# Tuning a nanobody against PAI 1

A tyrosine on a beta strand is the landmark of this site on protease synthase and sporulation negative regulatory protein PAI 1, a Bacteroidota protein. It offers a binder both a ring to pack against and a hydroxyl for hydrogen bonding.

Target sequence: MAELCHDESEFYFAVLENNVIGYLKINTGQAQTENQSLQALEIERIYVLQEFHGRKVGQLLFEKALALAQKKAVSFIWLGVWEKNSRAINFYRKNGFVAFDKHIFQLGDDKQIDIMMKKTIQLQHG

Starting nanobody: EVQLVESGGGLVQAGGSLRLFCAASGFTYGNPLDAWLRQAPGKRREWVALIPSDGSTFYADSVKDRFTISRDNAKNTVSLQMNSLKPEDTAIYFCARGLQLFSDLWGQGTQVTVSS

Structure prediction before any mutation:
Amino acid sequence: MAELCHDESEFYFAVLENNVIGYLKINTGQAQTENQSLQALEIERIYVLQEFHGRKVGQLLFEKALALAQKKAVSFIWLGVWEKNSRAINFYRKNGFVAFDKHIFQLGDDKQIDIMMKKTIQLQHG
Amino acid sequence: EVQLVESGGGLVQAGGSLRLFCAASGFTYGNPLDAWLRQAPGKRREWVALIPSDGSTFYADSVKDRFTISRDNAKNTVSLQMNSLKPEDTAIYFCARGLQLFSDLWGQGTQVTVSS
């Protein structure tokens, strides 16, 4: 288990009618899963229950992450996304992310390629 | 290729206990969110218990203090201990693992029937 730093790793739920339908996990500082700037925020996970895909729950969770990035005065948000998850890649592109690297992971006998994407925060707010 | 397989369902008398298990075949990258959900006949699927990557646990109000979710990362299993079972707990129980936005895994479900 990775060392936990409560100040640098946070999670949030989306709730509808007392039912959890989505989840956001972010990391900053040394809690980030890869060596990045201390001026960055990692989205480690946005998850939305399948029944609620297409209802903008992912957008809500991303906007929470964006607000947190602004509050923490980070320079950019970054994440990795599986190269074949085209729906998620398109979602992040529409939200201002651009690809900047690729990372290869070995999953048993398969290779999986993550597209590393980032969004700069020093631009005008919305 | 990667699958979740539930086991441990069955028929039990009200007031009894049951332990469900969910085994994941293969590996996924990252730190997943694991969950148990249930669906009673004619009703929506509802969450029951969640265990995020940091090991915190969360429960629906209807099962709080009766059910316990746990995860064994070494065995790649998630379990649900269900105590003080009631007829309204009768449902198909599913385990689920959230990977990325628009990407998750689901089991086929296991039936739990609680007789009055």

Structures and outcomes here were all inferred by computation, and none was measured. Numbering is sequential along each chain and follows no antibody scheme. Substitutions are always in the binder, and each design was built on and compared with the incumbent, the best so far.

## CDR1 and CDR3 around the tyrosine's strand

The first design changed F to Y at position 27, G to I at 30, G to L at 98 and D to Q at 104. F27 had grazed target L107, both glycines had brushed target R45, and D104 had hydrogen-bonded to the landmark, target Y47. The predicted call was enhanced binding, making this the incumbent. The pose shifted: Y27 met target W82, I30 met F105, L107 and Q112, L98 covered Y47 and L49, and Q104 bonded to the V48 backbone. Added nonpolar burial probably helped, though no single substitution could be credited.

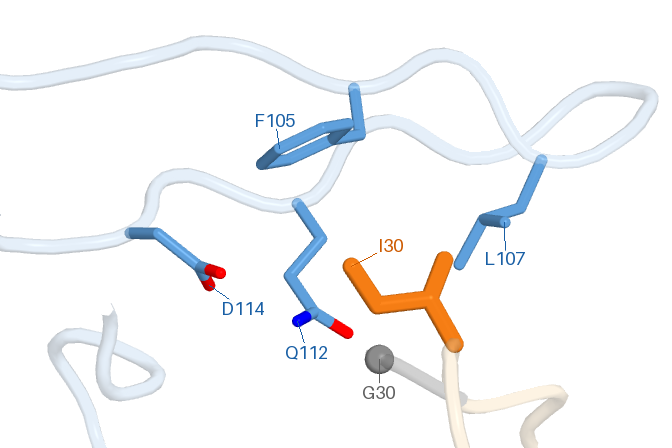
G to I at position 30 near target F105, L107 and Q112, with the old binder laid onto the new pose (old side chain gray, new orange, target blue). Dashes in these pictures mark polar contacts in a single prediction; only those that persist from model to model count as bonds in the text.

Next came I to N at position 30, the residue against target F105, L107 and Q112, and S to Q at 103, which had skimmed target N85. The predicted effect on binding was unfavorable. Q103 reached target W82 and N85, but N30 kept only F105. An amide may have been a poor match for that greasy patch.

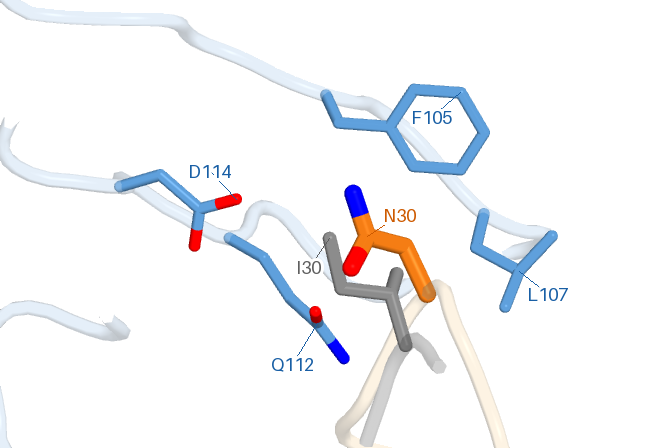
I to N at position 30 beside target F105, L107 and Q112.

L to F at position 99 was paired with L to K at 101. L99 had hardly touched target Y47, whereas L101 sat among target I46, A88, F91 and Y92, its backbone bonded to those of I46 and V48. The variant lost much of its predicted affinity. No reliable pose emerged, plausibly because burying a charge in a nonpolar pocket is costly.

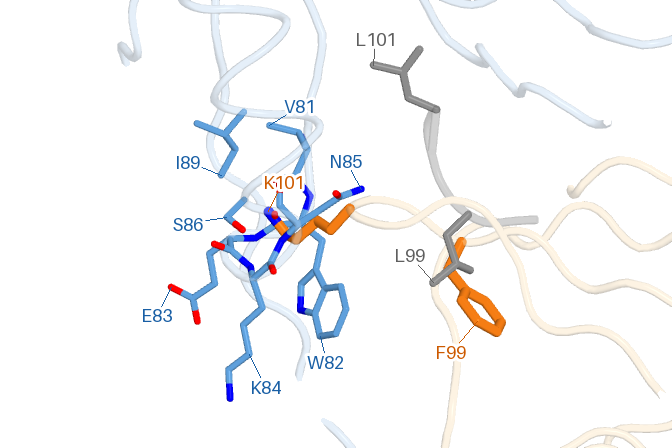
L to K at position 101 and L to F at 99, laid onto the earlier pose near target W82 and N85.

Another design made T to G at position 28, on the fringe of target L107 and D110, and N to M at 31, whose backbone bonded to target Y47. It was predicted to engage about as strongly as the incumbent, which stayed. M31 kept that bond, which needs no particular side chain, and leaned on target R45. G28 bonded to target Q112 as I30 let go, apparently an even trade.

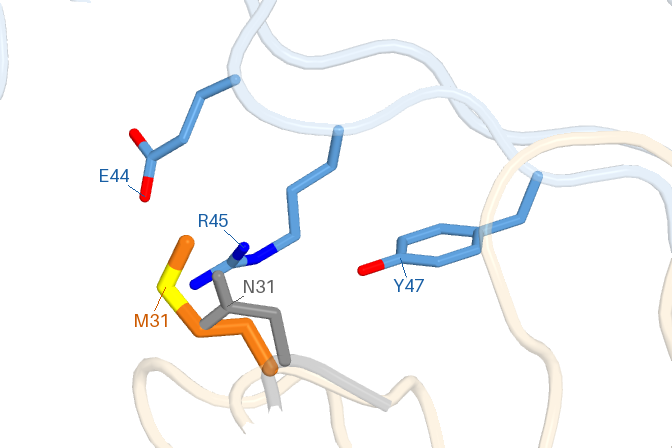
N to M at position 31 beside target R45 and Y47.

Y to F at position 27, which rested on target W82, came with L to G at 101, the pocket residue. The prediction was sharply reduced binding, with no trustworthy pose. Since the starting binder had docked with F27, the emptied pocket was the likelier cause.

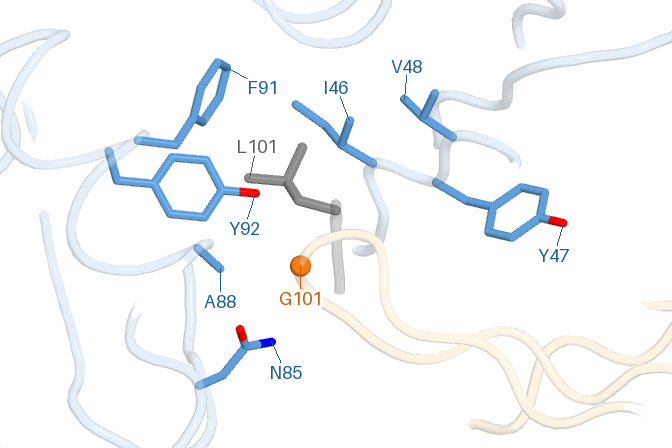
L to G at position 101 among target I46, A88, F91 and Y92.

The following design combined N to L at position 31, L to W at 98, and Q to M at both 100 and 104. N31 and L98 had contacted target Y47, Q100 had hydrogen-bonded to target G80 and Y92, and Q104 to target V48. The computed effect was strongly unfavorable, and docking became uncertain. Methionine cannot reproduce an amide's hydrogen bonds, though the bulky tryptophan may also have interfered.

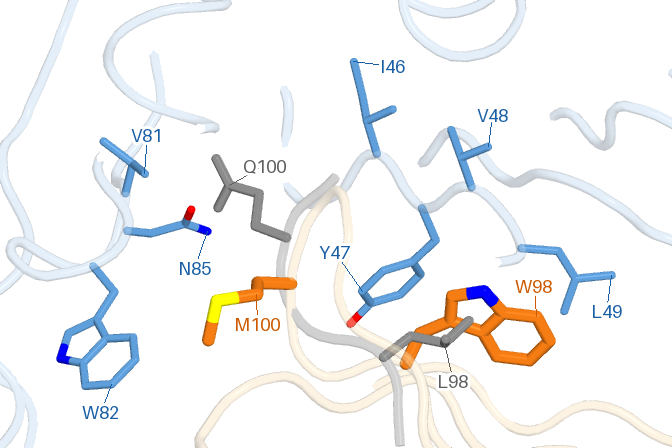
Q to M at position 100 and L to W at 98 near target Y47, L49 and V81.

## CDR2 and the neighboring loops

D to I at position 54 removed a residue salt-bridged to target K25 and R45, while L to V at 101 shortened the pocket residue. Predicted affinity fell steeply, leaving no credible pose. Valine may have been too short for the pocket, but the lost charge was another candidate.

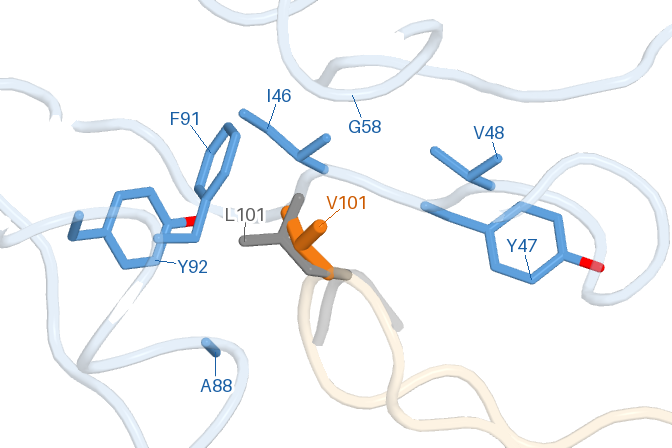
L to V at position 101 among target I46, F91 and Y92.

Y to K at position 27 and F to H at 58 replaced rings that lay on target W82 and on target F11, F13 and Y23, respectively. This design engaged more strongly in the prediction and became the incumbent. K27 reached target D110 but also neared the like-charged K84, while H58 retained F11 and F13. These contacts did not clearly explain the gain.

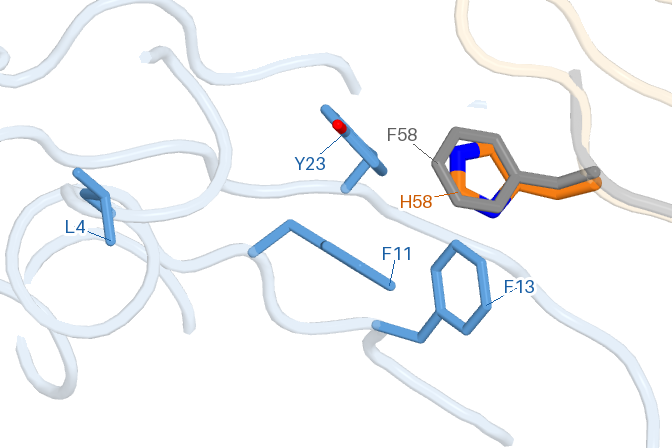
F to H at position 58 beside target F11, F13 and Y23.

I to G at position 30 removed the side chain against target F105, L107 and Q112, and S to E at 56 altered a residue barely reaching target Y23. Predicted binding improved, and both were carried forward. G30 kept the backbone bond to target Q112, and E56 stayed peripheral. Binder Y29 now met target L107 and D110, and K27 formed a salt bridge with D110. Glycine perhaps let CDR1 settle differently.

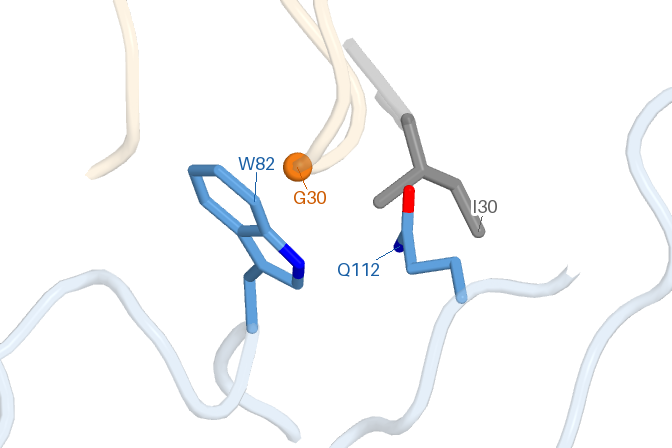
I to G at position 30 near target W82 and Q112, with the old binder laid onto the new pose.

L to V at position 50 and H to S at 58 shrank residues touching target Y23, with H58 also covering F11 and F13. The modelled effect was unfavorable. Neither replacement held a lasting contact, suggesting that both were too short to reach these rings.

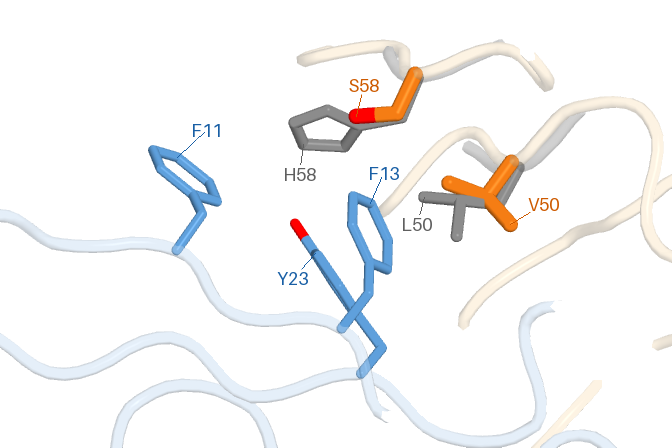
H to S at position 58 and L to V at 50 facing target F11, F13 and Y23.

Then came N to D at position 31, E to R at 56, H to N at 58 and L to Y at 101. The old residues had, respectively, bonded to target Y47, grazed target R45, covered the aromatic patch and filled the pocket. The variant suffered a large loss of predicted affinity and had no dependable pose. Tyrosine may have overfilled the pocket, though the other changes confounded this.

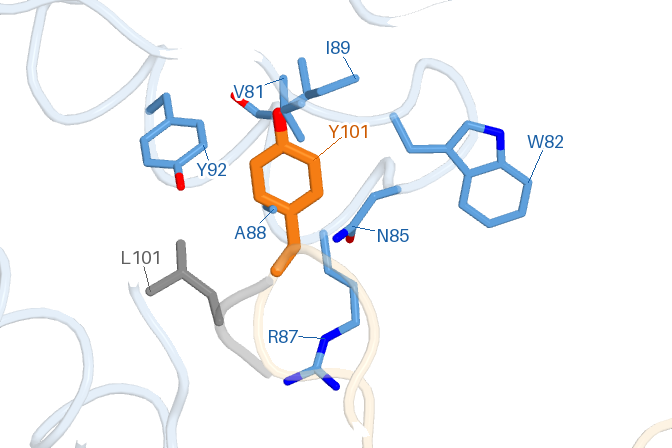
L to Y at position 101, laid onto the earlier pose near target N85, A88 and Y92.

P to W at position 52 and D to L at 54 changed neighbors of target R45, one packed against it and the other salt-bridged. Predicted engagement was weaker than the incumbent's. W52 reached target Y23 and R45, but L54 found no steady partner and binder H58 lost Y23. The tryptophan may have displaced the histidine.

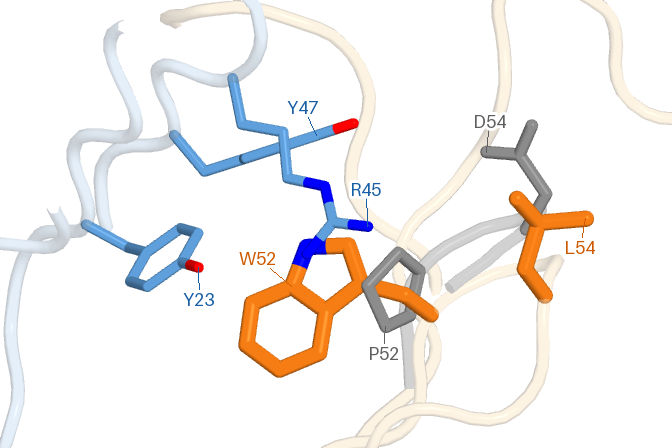
P to W at position 52 and D to L at 54 near target Y23 and R45.

## Across the three loops

One design made G to R at position 30, H to F at 58, Q to E at 100 and Q to N at 104. G30 had bonded to target Q112, H58 to Y23, Q100 to G80 and Y92, and Q104 to V48 and Q50. The predicted call was reduced binding. R30 paired with target D114 and E100 with target R45, but R30 also approached that arginine, and the bonds to Y23, G80 and Q50 disappeared. The new salt bridges apparently did not cover those costs.

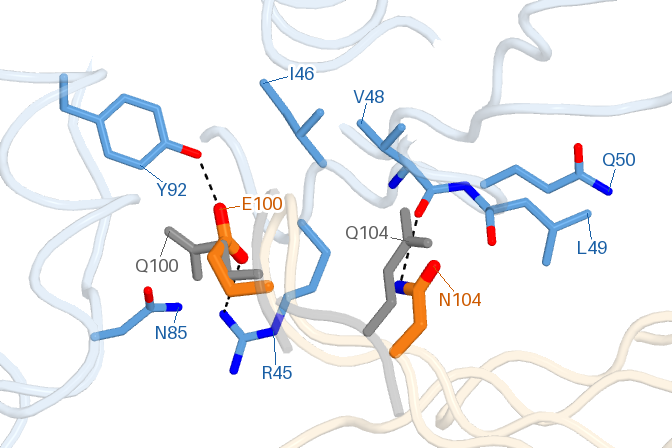
Q to E at position 100 and Q to N at 104 near target R45, V48 and Y92.

Another combined L to V at position 33, L to F at 50, L to V at 99 and Q to Y at 100. The leucines had rested on target Y23, Y47 and W82, and Q100 had bonded to target G80 and Y92. The predicted effect was severely unfavorable, without a convincing pose. Tyrosine may not have fitted the glutamine's niche, but nothing isolated it.

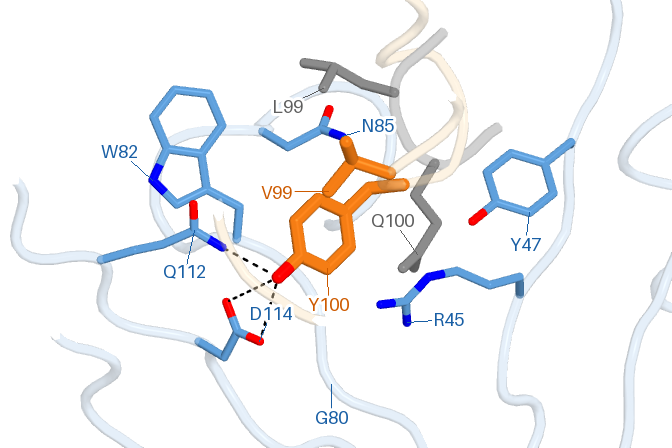
Q to Y at position 100 and L to V at 99 near target G80, W82 and N85.

Y to R at position 29, P to L at 52, E to L at 56 and L to Y at 101 followed. Y29 had touched target W82, L107 and D110, P52 and E56 had bordered target R45, and L101 had occupied the pocket. Predicted affinity dropped heavily, and no pose could be trusted. Crowding the pocket was again plausible, as was losing Y29's packing.

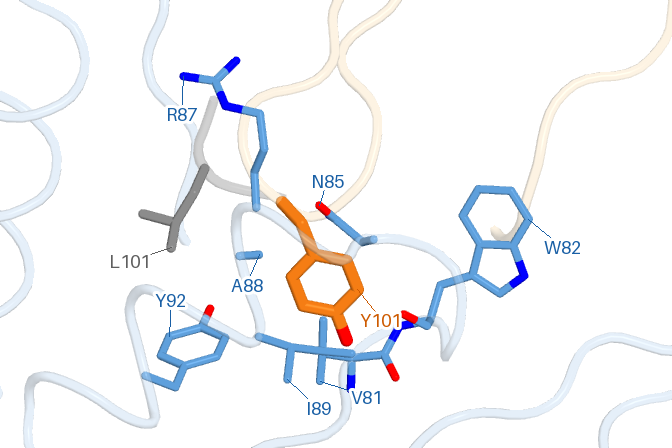
L to Y at position 101, laid onto the earlier pose beside target W82, A88 and Y92.

N to D at position 31 and L to P at 33 altered residues contacting target Y47, with L33 also on Y23. Modelled engagement was far weaker than the incumbent's, and the placement was unresolved. Proline may have distorted the loop, or the added charge may have been unwelcome.

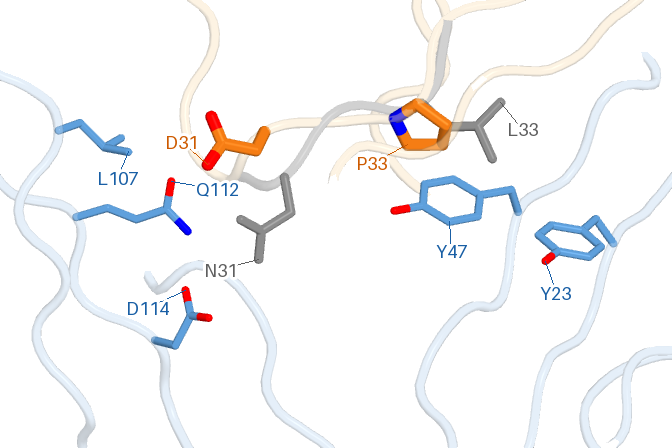
L to P at position 33 and N to D at 31, laid onto the earlier pose near target Y23 and Y47.

G to F at position 30, whose backbone bonded to target Q112, came with P to M at 52, which lay against target R45. The prediction was greatly reduced binding. F30 packed on target Q112 without the bond, M52 moved to target Y23, and binder Y29 lost target D110. The ring probably disturbed CDR1's seating.

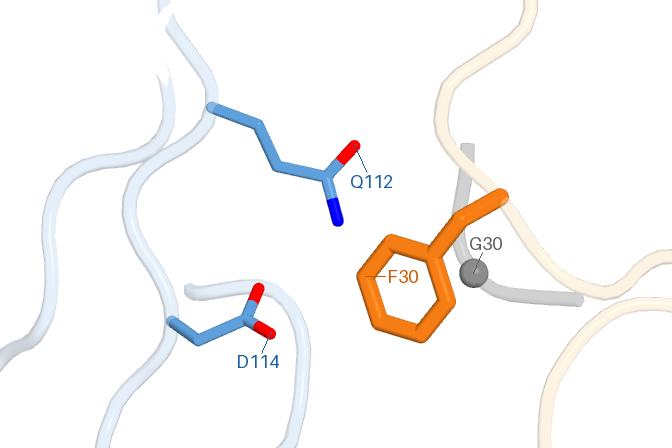
G to F at position 30 near target Q112 and D114, with the old binder laid onto the new pose.

L to M at position 50, on target Y23, accompanied Q to D at 104, bonded to the target V48 and Q50 backbones. The computed effect was unfavorable. M50 added target F13, but D104 lost V48, and binder R45 lost its salt bridge to target E51. Unlike an amide, a carboxylate cannot donate a hydrogen bond, which may have mattered.

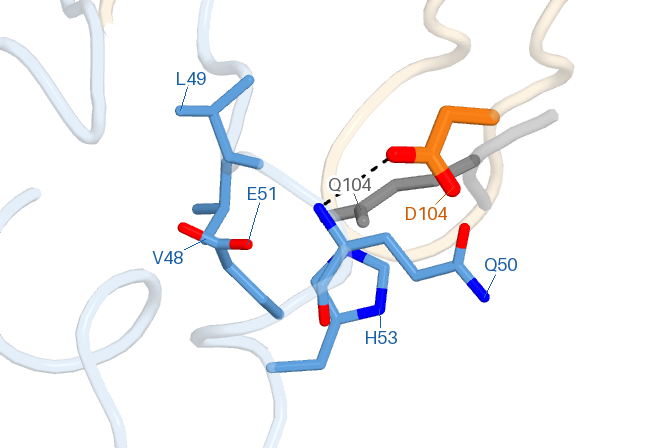
Q to D at position 104 beside target V48, Q50 and E51.

## What the site wants

The best design was the ninth, predicted to bind far better than the start. It carried K27, E56, H58, L98 and Q104, with position 30 back at glycine.

Final nanobody: EVQLVESGGGLVQAGGSLRLFCAASGKTYGNPLDAWLRQAPGKRREWVALIPSDGETHYADSVKDRFTISRDNAKNTVSLQMNSLKPEDTAIYFCARLLQLFSQLWGQGTQVTVSS

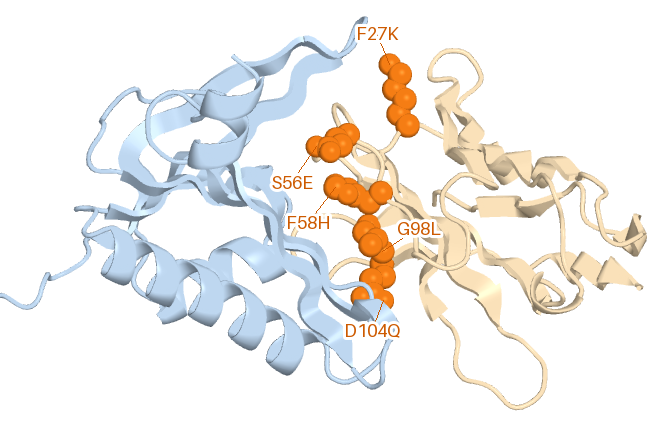
The final complex, with the target pale blue, the binder pale orange and side chains differing from the start as orange spheres.

The predictions favored a CDR3 with leucine at 101 in the pocket of target I46, A88, F91 and Y92. Every design replacing it fared far worse, although each carried other substitutions. Around it, they favored glutamines at 100 and 104 for hydrogen bonds to the target backbone, and nonpolar packing from L98, L99 and F102.

In CDR1, the favored arrangement had K27 and Y29 on target D110, glycine at 30 and L33 on target Y23 and Y47. In CDR2, it had L50 and H58 on the aromatic patch, with P52 and D54 by target R45. Binder framework residues R44 and R45 paired with target E17 and E51, and W47 added packing, though these were never varied.

The predictions argued against charging or resizing the pocket residue, shortening the side chains over the aromatic patch, putting rings at 30 or 52, and placing proline at 33. These warnings all came from combined substitutions, so each remained an inference.